# Fitting an antibody to thioredoxin

Our starting design is an antibody Fv that sits against thioredoxin from Ectothiorhodospira, mostly through its heavy-chain loops. Every structure and outcome here comes from computation, not from experiment.

Target sequence: MTDRSIDVVEADFEQEVLHSPQPVLVHFWASWCAPCTMITAILRKVTSADERDFKVVRVDTDANTSLLPRYEITGIPTLVIFKQGEVTARFVGAPSKSELMRFIDEHV

Starting design: VH: EVQLQESGPGLVKPSQSLSLTCTVTGYSKARFYLENWLRQLPGNKLEWMGYIYQNGAAKYNPSLKRRISITRDTSKNQFFLQLNSVTTEDTATYYCARTEAYSGPSMDYWGQGTSVTVSS VL: DIQMTQTTSSLSASLGDRVTISCRASQDISNQLNWYQQKPDGTVKLLIYYASSLHSGVPSRFSGSGSGTDYSLTISNLDQDDIATYFCQQSYSTPWTFGGGTKLEIK

Modelled complex:
Amino acid sequence: MTDRSIDVVEADFEQEVLHSPQPVLVHFWASWCAPCTMITAILRKVTSADERDFKVVRVDTDANTSLLPRYEITGIPTLVIFKQGEVTARFVGAPSKSELMRFIDEHV
Amino acid sequence: EVQLQESGPGLVKPSQSLSLTCTVTGYSKARFYLENWLRQLPGNKLEWMGYIYQNGAAKYNPSLKRRISITRDTSKNQFFLQLNSVTTEDTATYYCARTEAYSGPSMDYWGQGTSVTVSS
Amino acid sequence: DIQMTQTTSSLSASLGDRVTISCRASQDISNQLNWYQQKPDGTVKLLIYYASSLHSGVPSRFSGSGSGTDYSLTISNLDQDDIATYFCQQSYSTPWTFGGGTKLEIK
């Protein structure tokens, strides 16, 4: 099993997200955000299944504040899918497990 | 628990600038929030004017670009609206509001509103 | 820009009634839809966020529903304090935009 989930800070965002050859699902989260914990757990299981070639990145919004206006993050949790450095989808709010899986299926 | 209050002049002459202050008091658990300006034009037309992030970055309604500036003072729990080159079409009730980080952004708390007339 | 339409501009009902206010978006807004109450004195309060979630302190006789482009606010057991204008607002994409409002009167 390979966990492809990583924590990324602003300084590494270009390399880890924008220049990634794989699709990247970015999870904007914070430690005070209870539903963010559930999303993190689900995404760990999905990446561990090794079924699809995509990368999960976690961005702590308390620590990486310049990314928020850059990607128009207006609430958390927020999930953003990048392909070839471009935003291709986003989900704002706390999805259910089935909503999250559908979002991944439809956009990755 | 969070309260917002608008202050500023109620009458502004055409071609001048409109400046308003929003003072935020009270406590909220939210650590991520957006501070908004809105206005209500004649005919119940609510218009979102823009918001500002806690780090000072702002996003504006394109209908107001080049005329609008939103700023904040982190030490005083205040944020500000400046609207330049006003005309009588800017006569409205102006509101400040705060978006807190729940599922989906919303304007969770509103000020009472302040009436501004643009007239010579 | 996403246009929000409330086709009913005013509505009369009796105390104790159940009323439904409709809102339509010009595109799918993925439940990023909020409802606000504006009292006659101009004060504005959030009622419903994310299409159906009740804001803190809002009576449970208010409820929201809908998805995609079509959304509704329902007020059950209508009370005198519900005399107001009700606005829907999308937060899916900036500029955030409002419907034209539905004024509720008690007859």
């Amino acid at each position: 099993m390979t966990d492809r989930s990583i924590d990324v800070v602003e300084a590494d965002f270009e390399q880890e997200v924008l220049h990634s050859p794989q699709p990247v699902l970015v999870h904007f989260w914070a430690s005070w955000c209870a539903p963010c914990t559930m999303i993190t757990a689900i995404l760990r299981k999905v990446t561990s299944a090794d079924e699809r070639d995509f990368k999960v990145v976690r961005v702590d919004t308390d620590a990486n504040t310049s990314l928020l206006p850059r990607y128009e993050i207006t609430g958390i949790p927020t999930l953003v899918i990048f392909k070839q450095g471009e935003v291709t989808a986003r989900f704002v709010g706390a999805p259910s497990k089935s909503e999250l899986m559908r979002f991944i299926d439809e956009h990755v | 628990e969070v309260q917002l209050q608008e202050s500023g002049p109620g009458l502004v002459k055409p071609s001048q600038s409109l400046s308003l202050t929003c003072t935020v008091t009270g406590y909220s658990k939210a650590r991520f929030y957006l501070e908004n300006w809105l206005r209500q034009l004649p005919g119940n037309k609510l218009e979102w004017m823009g918001y500002i992030y806690q780090n000072g970055a702002a996003k504006y309604n394109p209908s107001l670009k080049r005329r609008i500036s939103i700023t904040r003072d982190t030490s005083k729990n205040q944020f500000f609206l400046q609207l330049n080159s006003v005309t009588t079409e800017d006569t409205a009730t102006y509101y400040c509001a705060r978006t807190e980080a729940y599922s989906g952004p919303s304007m969770d708390y509103w000020g009472q509103g302040t009436s501004v007339t643009v007239s010579s | 820009d996403i246009q929000m339409t409330q086709t009913t501009s005013s509505l009369s009902a009796s105390l104790g009634d159940r009323v439904t206010i409709s809102c339509r978006a010009s595109q799918d807004i993925s439940n990023q839809l909020n409802w606000y109450q504006q009292k006659p004195d101009g004060t504005v309060k959030l009622l419903i966020y994310y299409a159906s979630s009740l804001h803190s302190g809002v009576p449970s006789r208010f409820s929201g529903s809908g998805s995609g482009t079509d959304y509704s606010l329902t007020i059950s057991n209508l009370d005198q304090d519900d005399i107001a204008t009700y606005f829907c607002q999308q937060s899916y994409s900036t500029p955030w935009t409002f419907g034209g409002g539905t004024k509720l009167e008690i007859k």

Residues are numbered sequentially along each chain, not by an antibody convention. Target T74 is surrounded by heavy-chain F32, L34, Y51 and P105 and light-chain W96. Nearby, heavy-chain Y53 hydrogen-bonds to the backbone of target I73, and heavy-chain K59 forms a salt bridge with target E72. Light-chain Q32 hydrogen-bonds to the backbone of target V92.

## 1. Heavy-chain F32Q

Heavy-chain F32, in CDR-H1, rests against target L68, I73, T74 and G75. What happens when glutamine replaces its ring?

Predicted binding is weaker. Glutamine keeps only the contact with target L68, and its polar amide probably suits this greasy patch poorly. F32 stays.

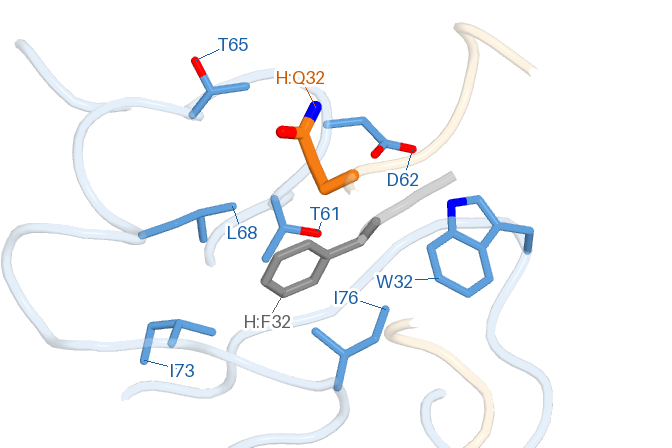
Heavy-chain F32Q near target L68 and I73, with the old side chain gray, the new one orange and target residues blue. Here and below, any dashes link polar atoms that lie close in one sampled model; the discussion ignores those that don't recur across predictions.

## 2. Heavy-chain F32M

What if that same ring, lying on target L68 and I73 through G75, becomes methionine?

Computed binding is about the same. Methionine keeps target I73 and G75 and reaches W32 and I76, which suggests that nonpolar character matters more here than aromaticity. With no gain, the swap is not kept.

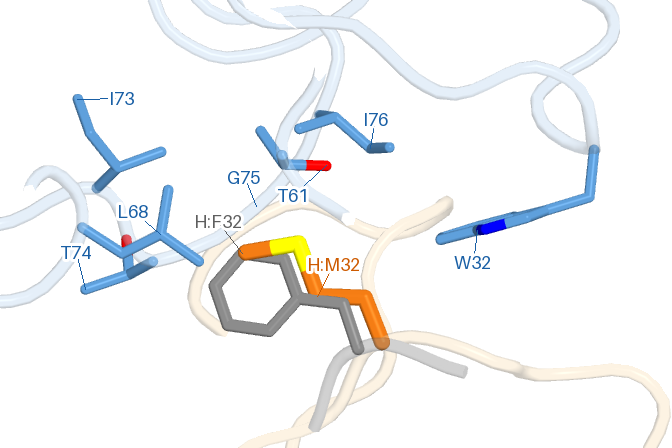
Heavy-chain F32M with target W32, I73, G75 and I76.

## 3. Heavy-chain Y102F

Heavy-chain Y102, in CDR-H3, only grazes target I76. Does removing its hydroxyl matter?

The swap is predicted to be harmless, but no better. Phenylalanine meets target W32, C33 and P35, and heavy-chain A101 gains a backbone hydrogen bond with target I76. The hydroxyl seems dispensable, yet the added contacts bring no advantage, and Y102 remains.

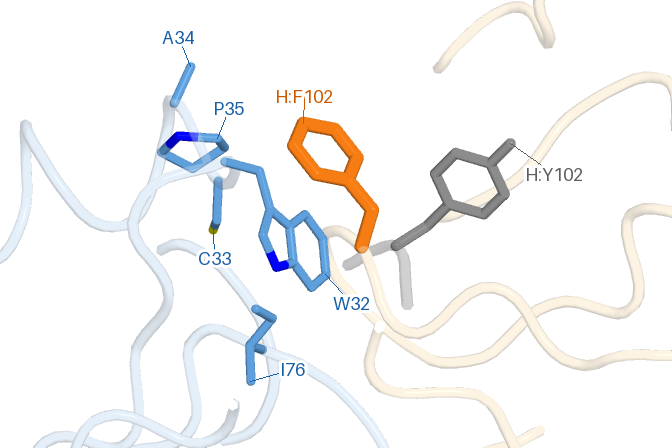
Heavy-chain Y102F with target W32, C33, P35 and I76.

## 4. Heavy-chain Y51R, Y53A and A101Q, light-chain Y50P

In CDR-H2, heavy-chain Y51 touches target T74, while its neighbour Y53 covers target L68, P69 and I73. Heavy-chain A101 skims target W32, G75 and I76, and light-chain Y50 skims target F91 and V92. How does the design fare with all four swapped?

It is predicted to bind far worse and is dropped. No reliable placement emerges. Losing three tyrosines may remove much of the fitting surface, but no single swap can be blamed.

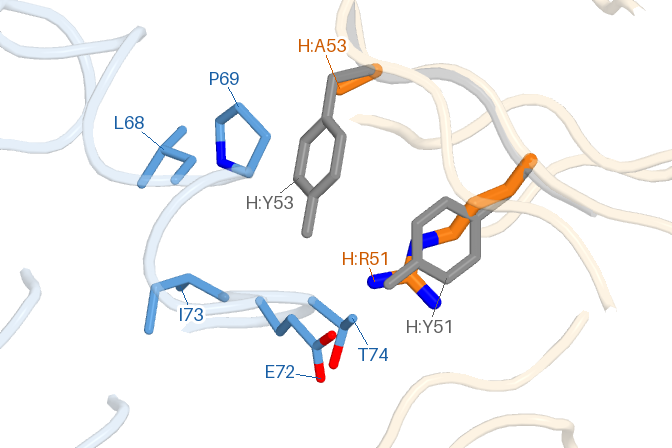
Heavy-chain Y53A and Y51R, overlaid on the earlier pose, near target L68, P69, I73 and T74.

## 5. Heavy-chain F32L, Y53I, N55Y and S103T

Heavy-chain F32 and Y53 share target L68 and I73. Heavy-chain N55 brushes target T65, S66 and P69, and heavy-chain S103 brushes target G93 and A94. What comes of making the first pair aliphatic and enlarging the second?

Computed binding goes down sharply, and the complex cannot be modelled with confidence. Staying hydrophobic at positions 32 and 53 is apparently insufficient in this combination, which is discarded.

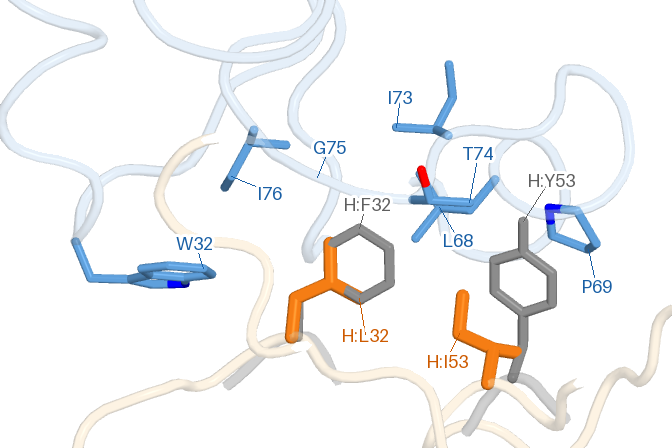
Heavy-chain F32L and Y53I with target L68, P69 and I73.

## 6. Heavy-chain R31I, E35D, Y53W and S103G

Heavy-chain Y53 holds target L68, P69 and I73. On the same chain, R31 lightly meets target W32 and D62, S103 lies at the edge of target G93 and A94, and E35 has no lasting contact. What do these swaps, including a larger ring, do?

The design is predicted to bind more weakly and is not kept. Tryptophan preserves the hydrogen bond to target I73 but shifts its packing from I73 to E72. Heavy-chain I31 touches target D62, and heavy-chain G103 and A101 form backbone bonds with target I76. These contacts do not explain the decline.

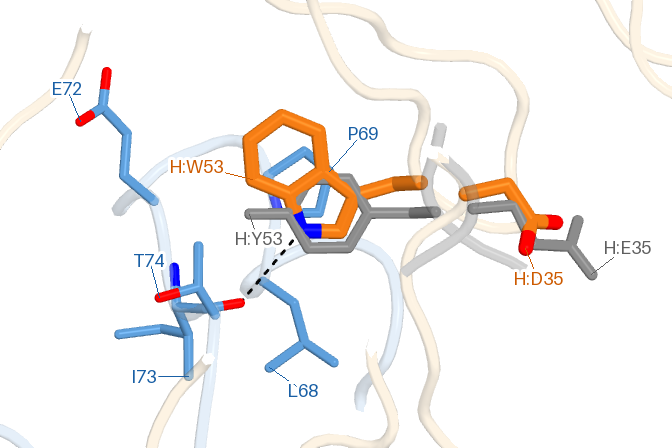
Heavy-chain Y53W and E35D with target L68, P69, E72 and I73.

## 7. Heavy-chain Y51P, Y53N, Y102P and P105L

Heavy-chain Y51 and P105 flank target T74, heavy-chain Y53 covers target L68, P69 and I73, and heavy-chain Y102 just reaches target I76. What follows when two prolines arrive, one leaves and asparagine replaces a ring?

Predicted binding is far weaker, with no dependable pose. Proline restricts the backbone and lacks an amide hydrogen, so altered loop shapes may compound the loss of the rings. None of this is kept.

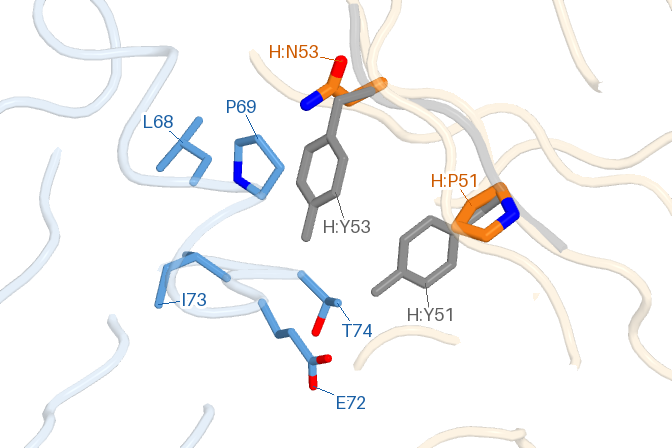
Heavy-chain Y53N and Y51P, overlaid on the earlier pose, near target P69, I73 and T74.

## 8. Heavy-chain F32P, L34V, Y53E and K59V

Heavy-chain F32, L34 and Y53 together cover target L68, P69 and I73 through G75, while heavy-chain K59 pairs with target E72. How does a less bulky, more negative surface do?

It is predicted to bind much more weakly, and its position is uncertain. Plausibly, packing is lost along with the salt bridge, and the new glutamate may repel target E72. The starting design stands.

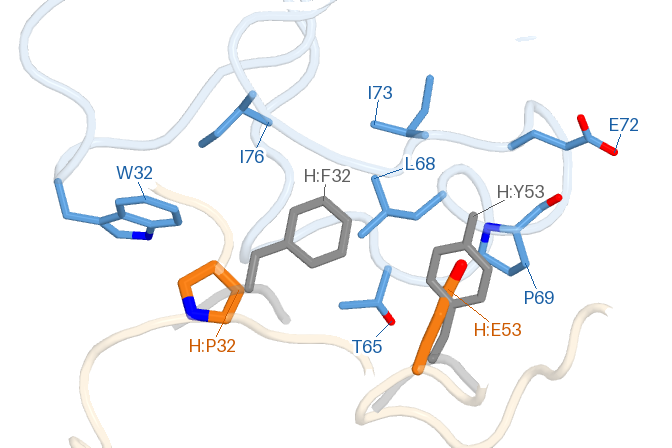
Heavy-chain Y53E and F32P, overlaid on the earlier pose, near target L68, P69, E72 and I73.

## 9. Heavy-chain F32L, Y51D, Y53R and A57P

Heavy-chain F32, Y51 and Y53 line that same stretch, and heavy-chain A57 touches target P69. What if leucine enters CDR-H1 while two charges and a proline enter CDR-H2?

Computed binding falls steeply, leaving no trustworthy structure to inspect. Burying charges where tyrosines sat is probably costly, though the four effects cannot be separated. The design is set aside.

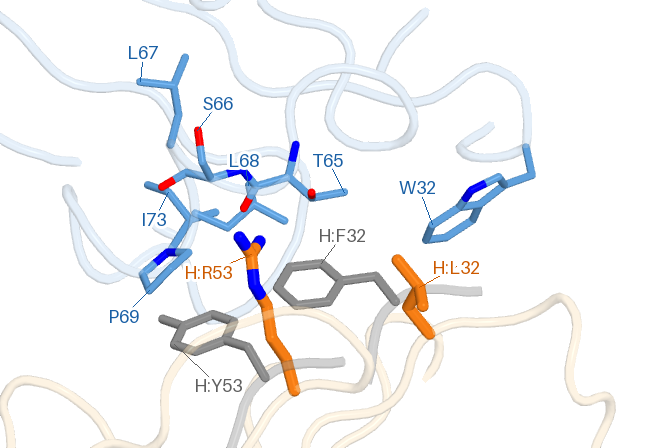
Heavy-chain F32L and Y53R, overlaid on the earlier pose, near target L68, P69 and I73.

## 10. Light-chain W96Y

Light-chain W96, in CDR-L3, leans on target T74. Does a smaller ring change things?

Predicted binding holds about level. Tyrosine scarcely reaches target T74, while heavy-chain A101 gains a backbone bond with target I76. Either the tryptophan contributes little or the changes offset each other. W96 stays.

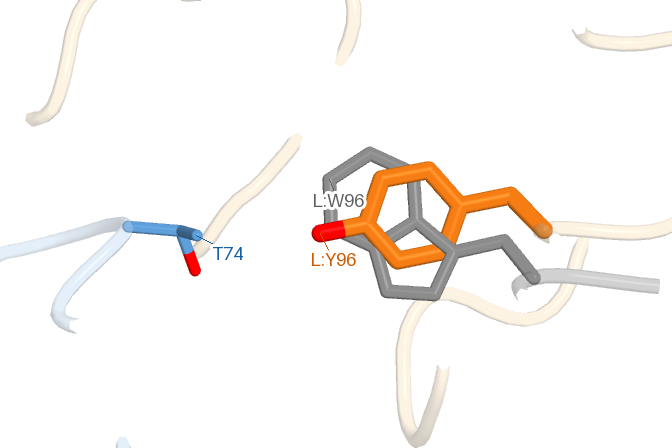
Light-chain W96Y beside target T74.

## 11. Heavy-chain A101M

Heavy-chain A101, in CDR-H3, makes only glancing contact with target W32, G75 and I76. What does a longer side chain do here?

This design is predicted to bind more tightly and becomes the best design so far. Methionine lies along target T74, G75 and I76, with a backbone hydrogen bond to I76. That bond has appeared before without a gain, so the added packing is the likelier cause. It seems to outweigh two lost contacts, heavy-chain F32 with target T74 and heavy-chain Y53's packing against target I73.

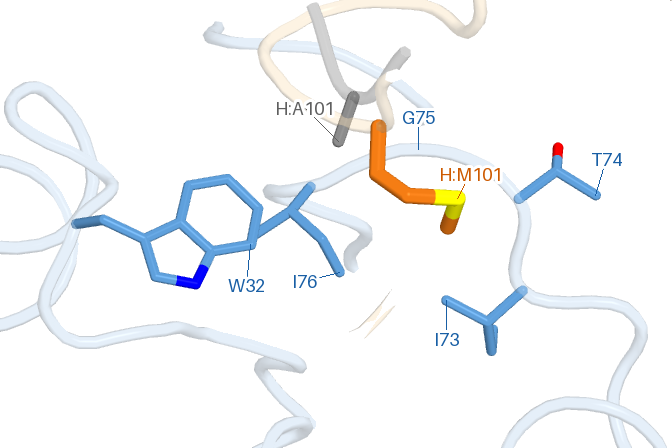
Heavy-chain A101M with target T74, G75 and I76.

## 12. Heavy-chain S103F

With A101M carried forward, heavy-chain S103 in CDR-H3 shares a backbone hydrogen bond with target I76. What happens if it carries a ring?

Computed binding is essentially unchanged, so serine stays. The bond survives, as it needs no particular side chain, and phenylalanine adds contacts with target P35 and A94 that apparently offer little net benefit.

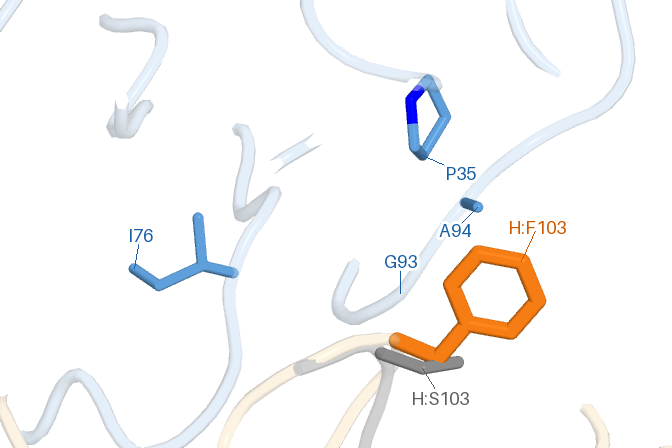
Heavy-chain S103F with target P35, I76 and A94.

## 13. Heavy-chain A30S, F32V, A57D and Y102M

On the heavy chain, A30 now grazes target D62, F32 touches target L68, A57 meets target P69, and Y102 covers target W32, C33 and P35. How do these four swaps fare together?

Predicted binding is stronger, and all four are carried forward. Valine keeps target L68, adds T61 and hydrogen-bonds through its backbone to target D62. The other three keep their partners, while heavy-chain M101 gains target I73. A smaller residue at 32 may let the loops settle closer, but no swap can take the credit alone.

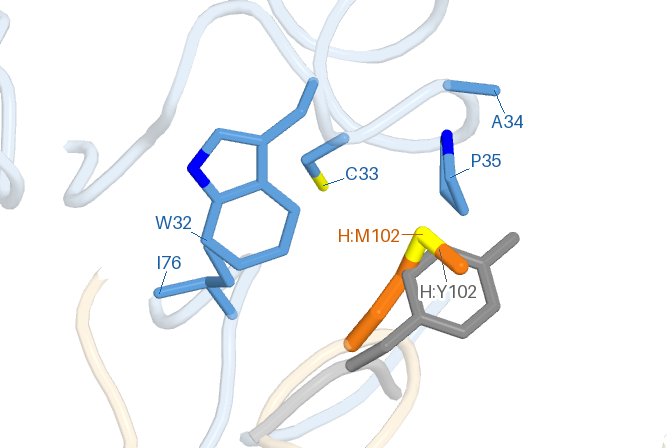
Heavy-chain Y102M with target W32, C33 and P35.

## 14. Heavy-chain Y53H

In the best design so far, heavy-chain Y53 lies against target L68, P69 and I73 and bonds to the I73 backbone. What does histidine do in its place?

The swap is predicted to be very harmful, and no convincing pose remains. The smaller, more polar ring probably cannot both cover the patch and reach the backbone. Tyrosine stays, and its loss may also help explain the earlier combinations that removed it.

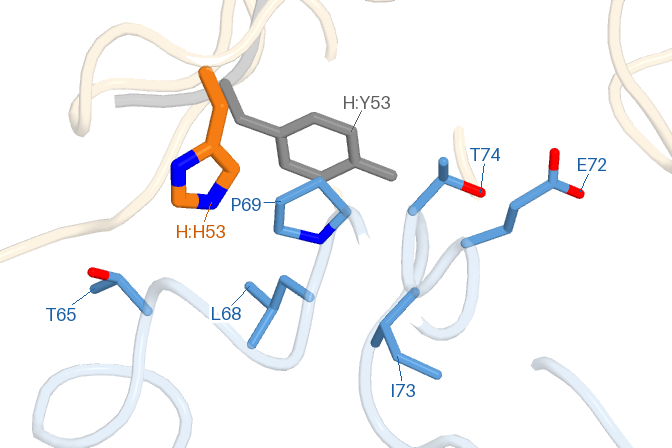
Heavy-chain Y53H with target L68, P69 and I73.

## 15. Heavy-chain R31S, Y51L and P105I, light-chain W96Y

Heavy-chain R31 now rests on target W32, and the other three residues surround target T74. What results from reshaping both spots?

The design is predicted to bind far worse and is dropped. Heavy-chain I105 still meets target T74, but heavy-chain L51 loses it and light-chain Y96 hardly reaches it. In CDR-H1, S31 bonds to target D62 and S30 meets target W32. Heavy-chain V32 now touches target D62 but loses its bond there and its contact with L68. Looser packing around target T74 and a shifted CDR-H1 may both contribute.

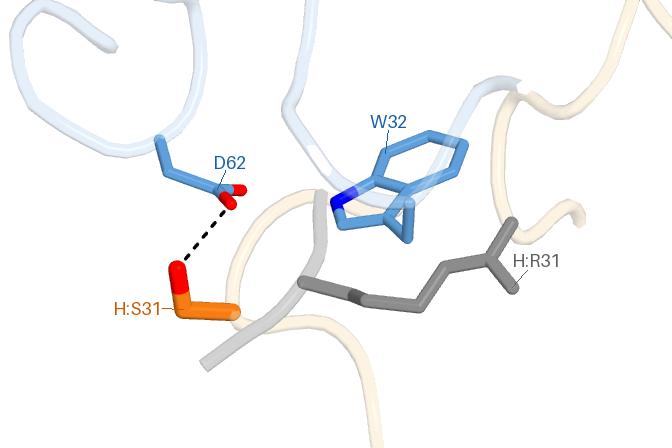
Heavy-chain R31S with target W32 and D62.

## 16. Heavy-chain L34I

Heavy-chain L34, in CDR-H1, touches target T74. Does moving its branch point matter?

Computed binding goes up, and the swap is kept. Isoleucine still touches target T74, and light-chain Y50 gains contact with target A94. Branching nearer the backbone may adjust how the chains sit, although the contacts do not establish this.

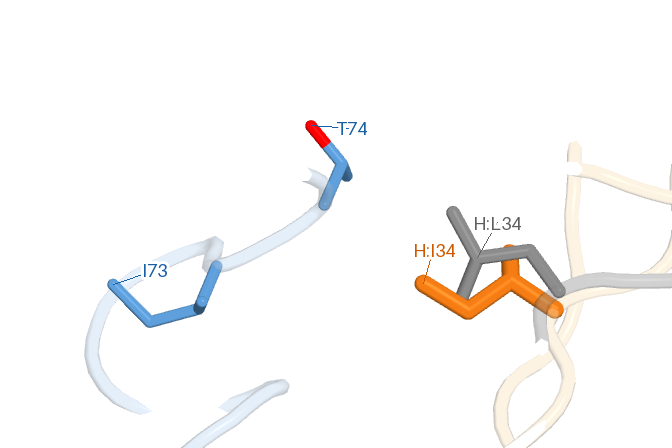
Heavy-chain L34I with target I73 and T74.

## 17. Heavy-chain R31K

Heavy-chain R31, in CDR-H1, lies against target W32. What if lysine supplies the positive charge?

The swap is predicted to be harmless, with no gain, so arginine remains. Lysine meets the same tryptophan, suggesting that either long, positive side chain serves.

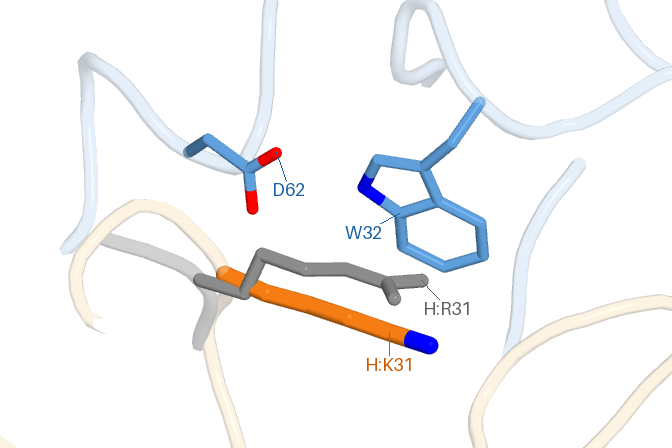
Heavy-chain R31K with target W32 and D62.

## What this target wants

The overall best is design 16, which carries heavy-chain A30S, F32V, L34I, A57D, A101M and Y102M. It is predicted to bind far better than the start, with a confidently modelled interface.

Final design: VH: EVQLQESGPGLVKPSQSLSLTCTVTGYSKSRVYIENWLRQLPGNKLEWMGYIYQNGDAKYNPSLKRRISITRDTSKNQFFLQLNSVTTEDTATYYCARTEMMSGPSMDYWGQGTSVTVSS VL: DIQMTQTTSSLSASLGDRVTISCRASQDISNQLNWYQQKPDGTVKLLIYYASSLHSGVPSRFSGSGSGTDYSLTISNLDQDDIATYFCQQSYSTPWTFGGGTKLEIK

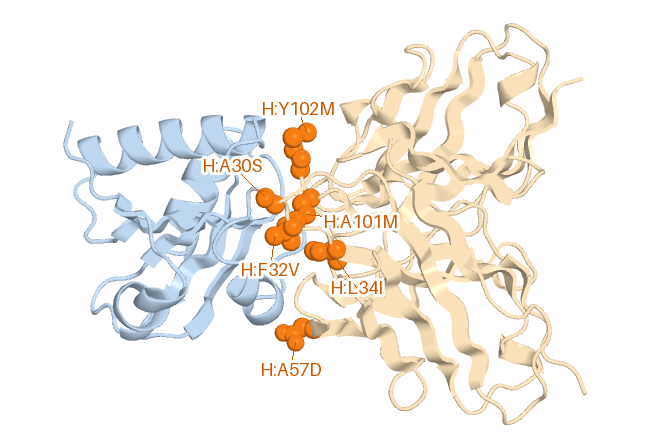
The final complex, with the target pale blue, the binder pale orange and side chains that differ from the start as orange spheres.

The predictions most clearly favor tyrosine at heavy-chain 53, covering target L68, P69 and I73 while bonding to the I73 backbone. They also favor enclosing target T74 with heavy-chain I34, Y51 and P105 and an aromatic residue at light-chain 96. Methionine is preferred to alanine at heavy-chain 101, where it follows target I73 through I76.

Heavy-chain 32 is more flexible but appears to prefer a nonpolar side chain, and heavy-chain 102 accepts an aromatic ring or methionine against target W32, C33 and P35. The salt bridge from heavy-chain K59 to target E72, and the bonds from light-chain Q32 and Y50 to target V92 and A94, complete the modelled interface, though none is tested alone.

The predictions argue against replacing heavy-chain Y53, putting glutamine at heavy-chain 32, or stripping several central rings at once, particularly for charges or prolines. They favor keeping that aromatic core and refining the nonpolar fit beside it.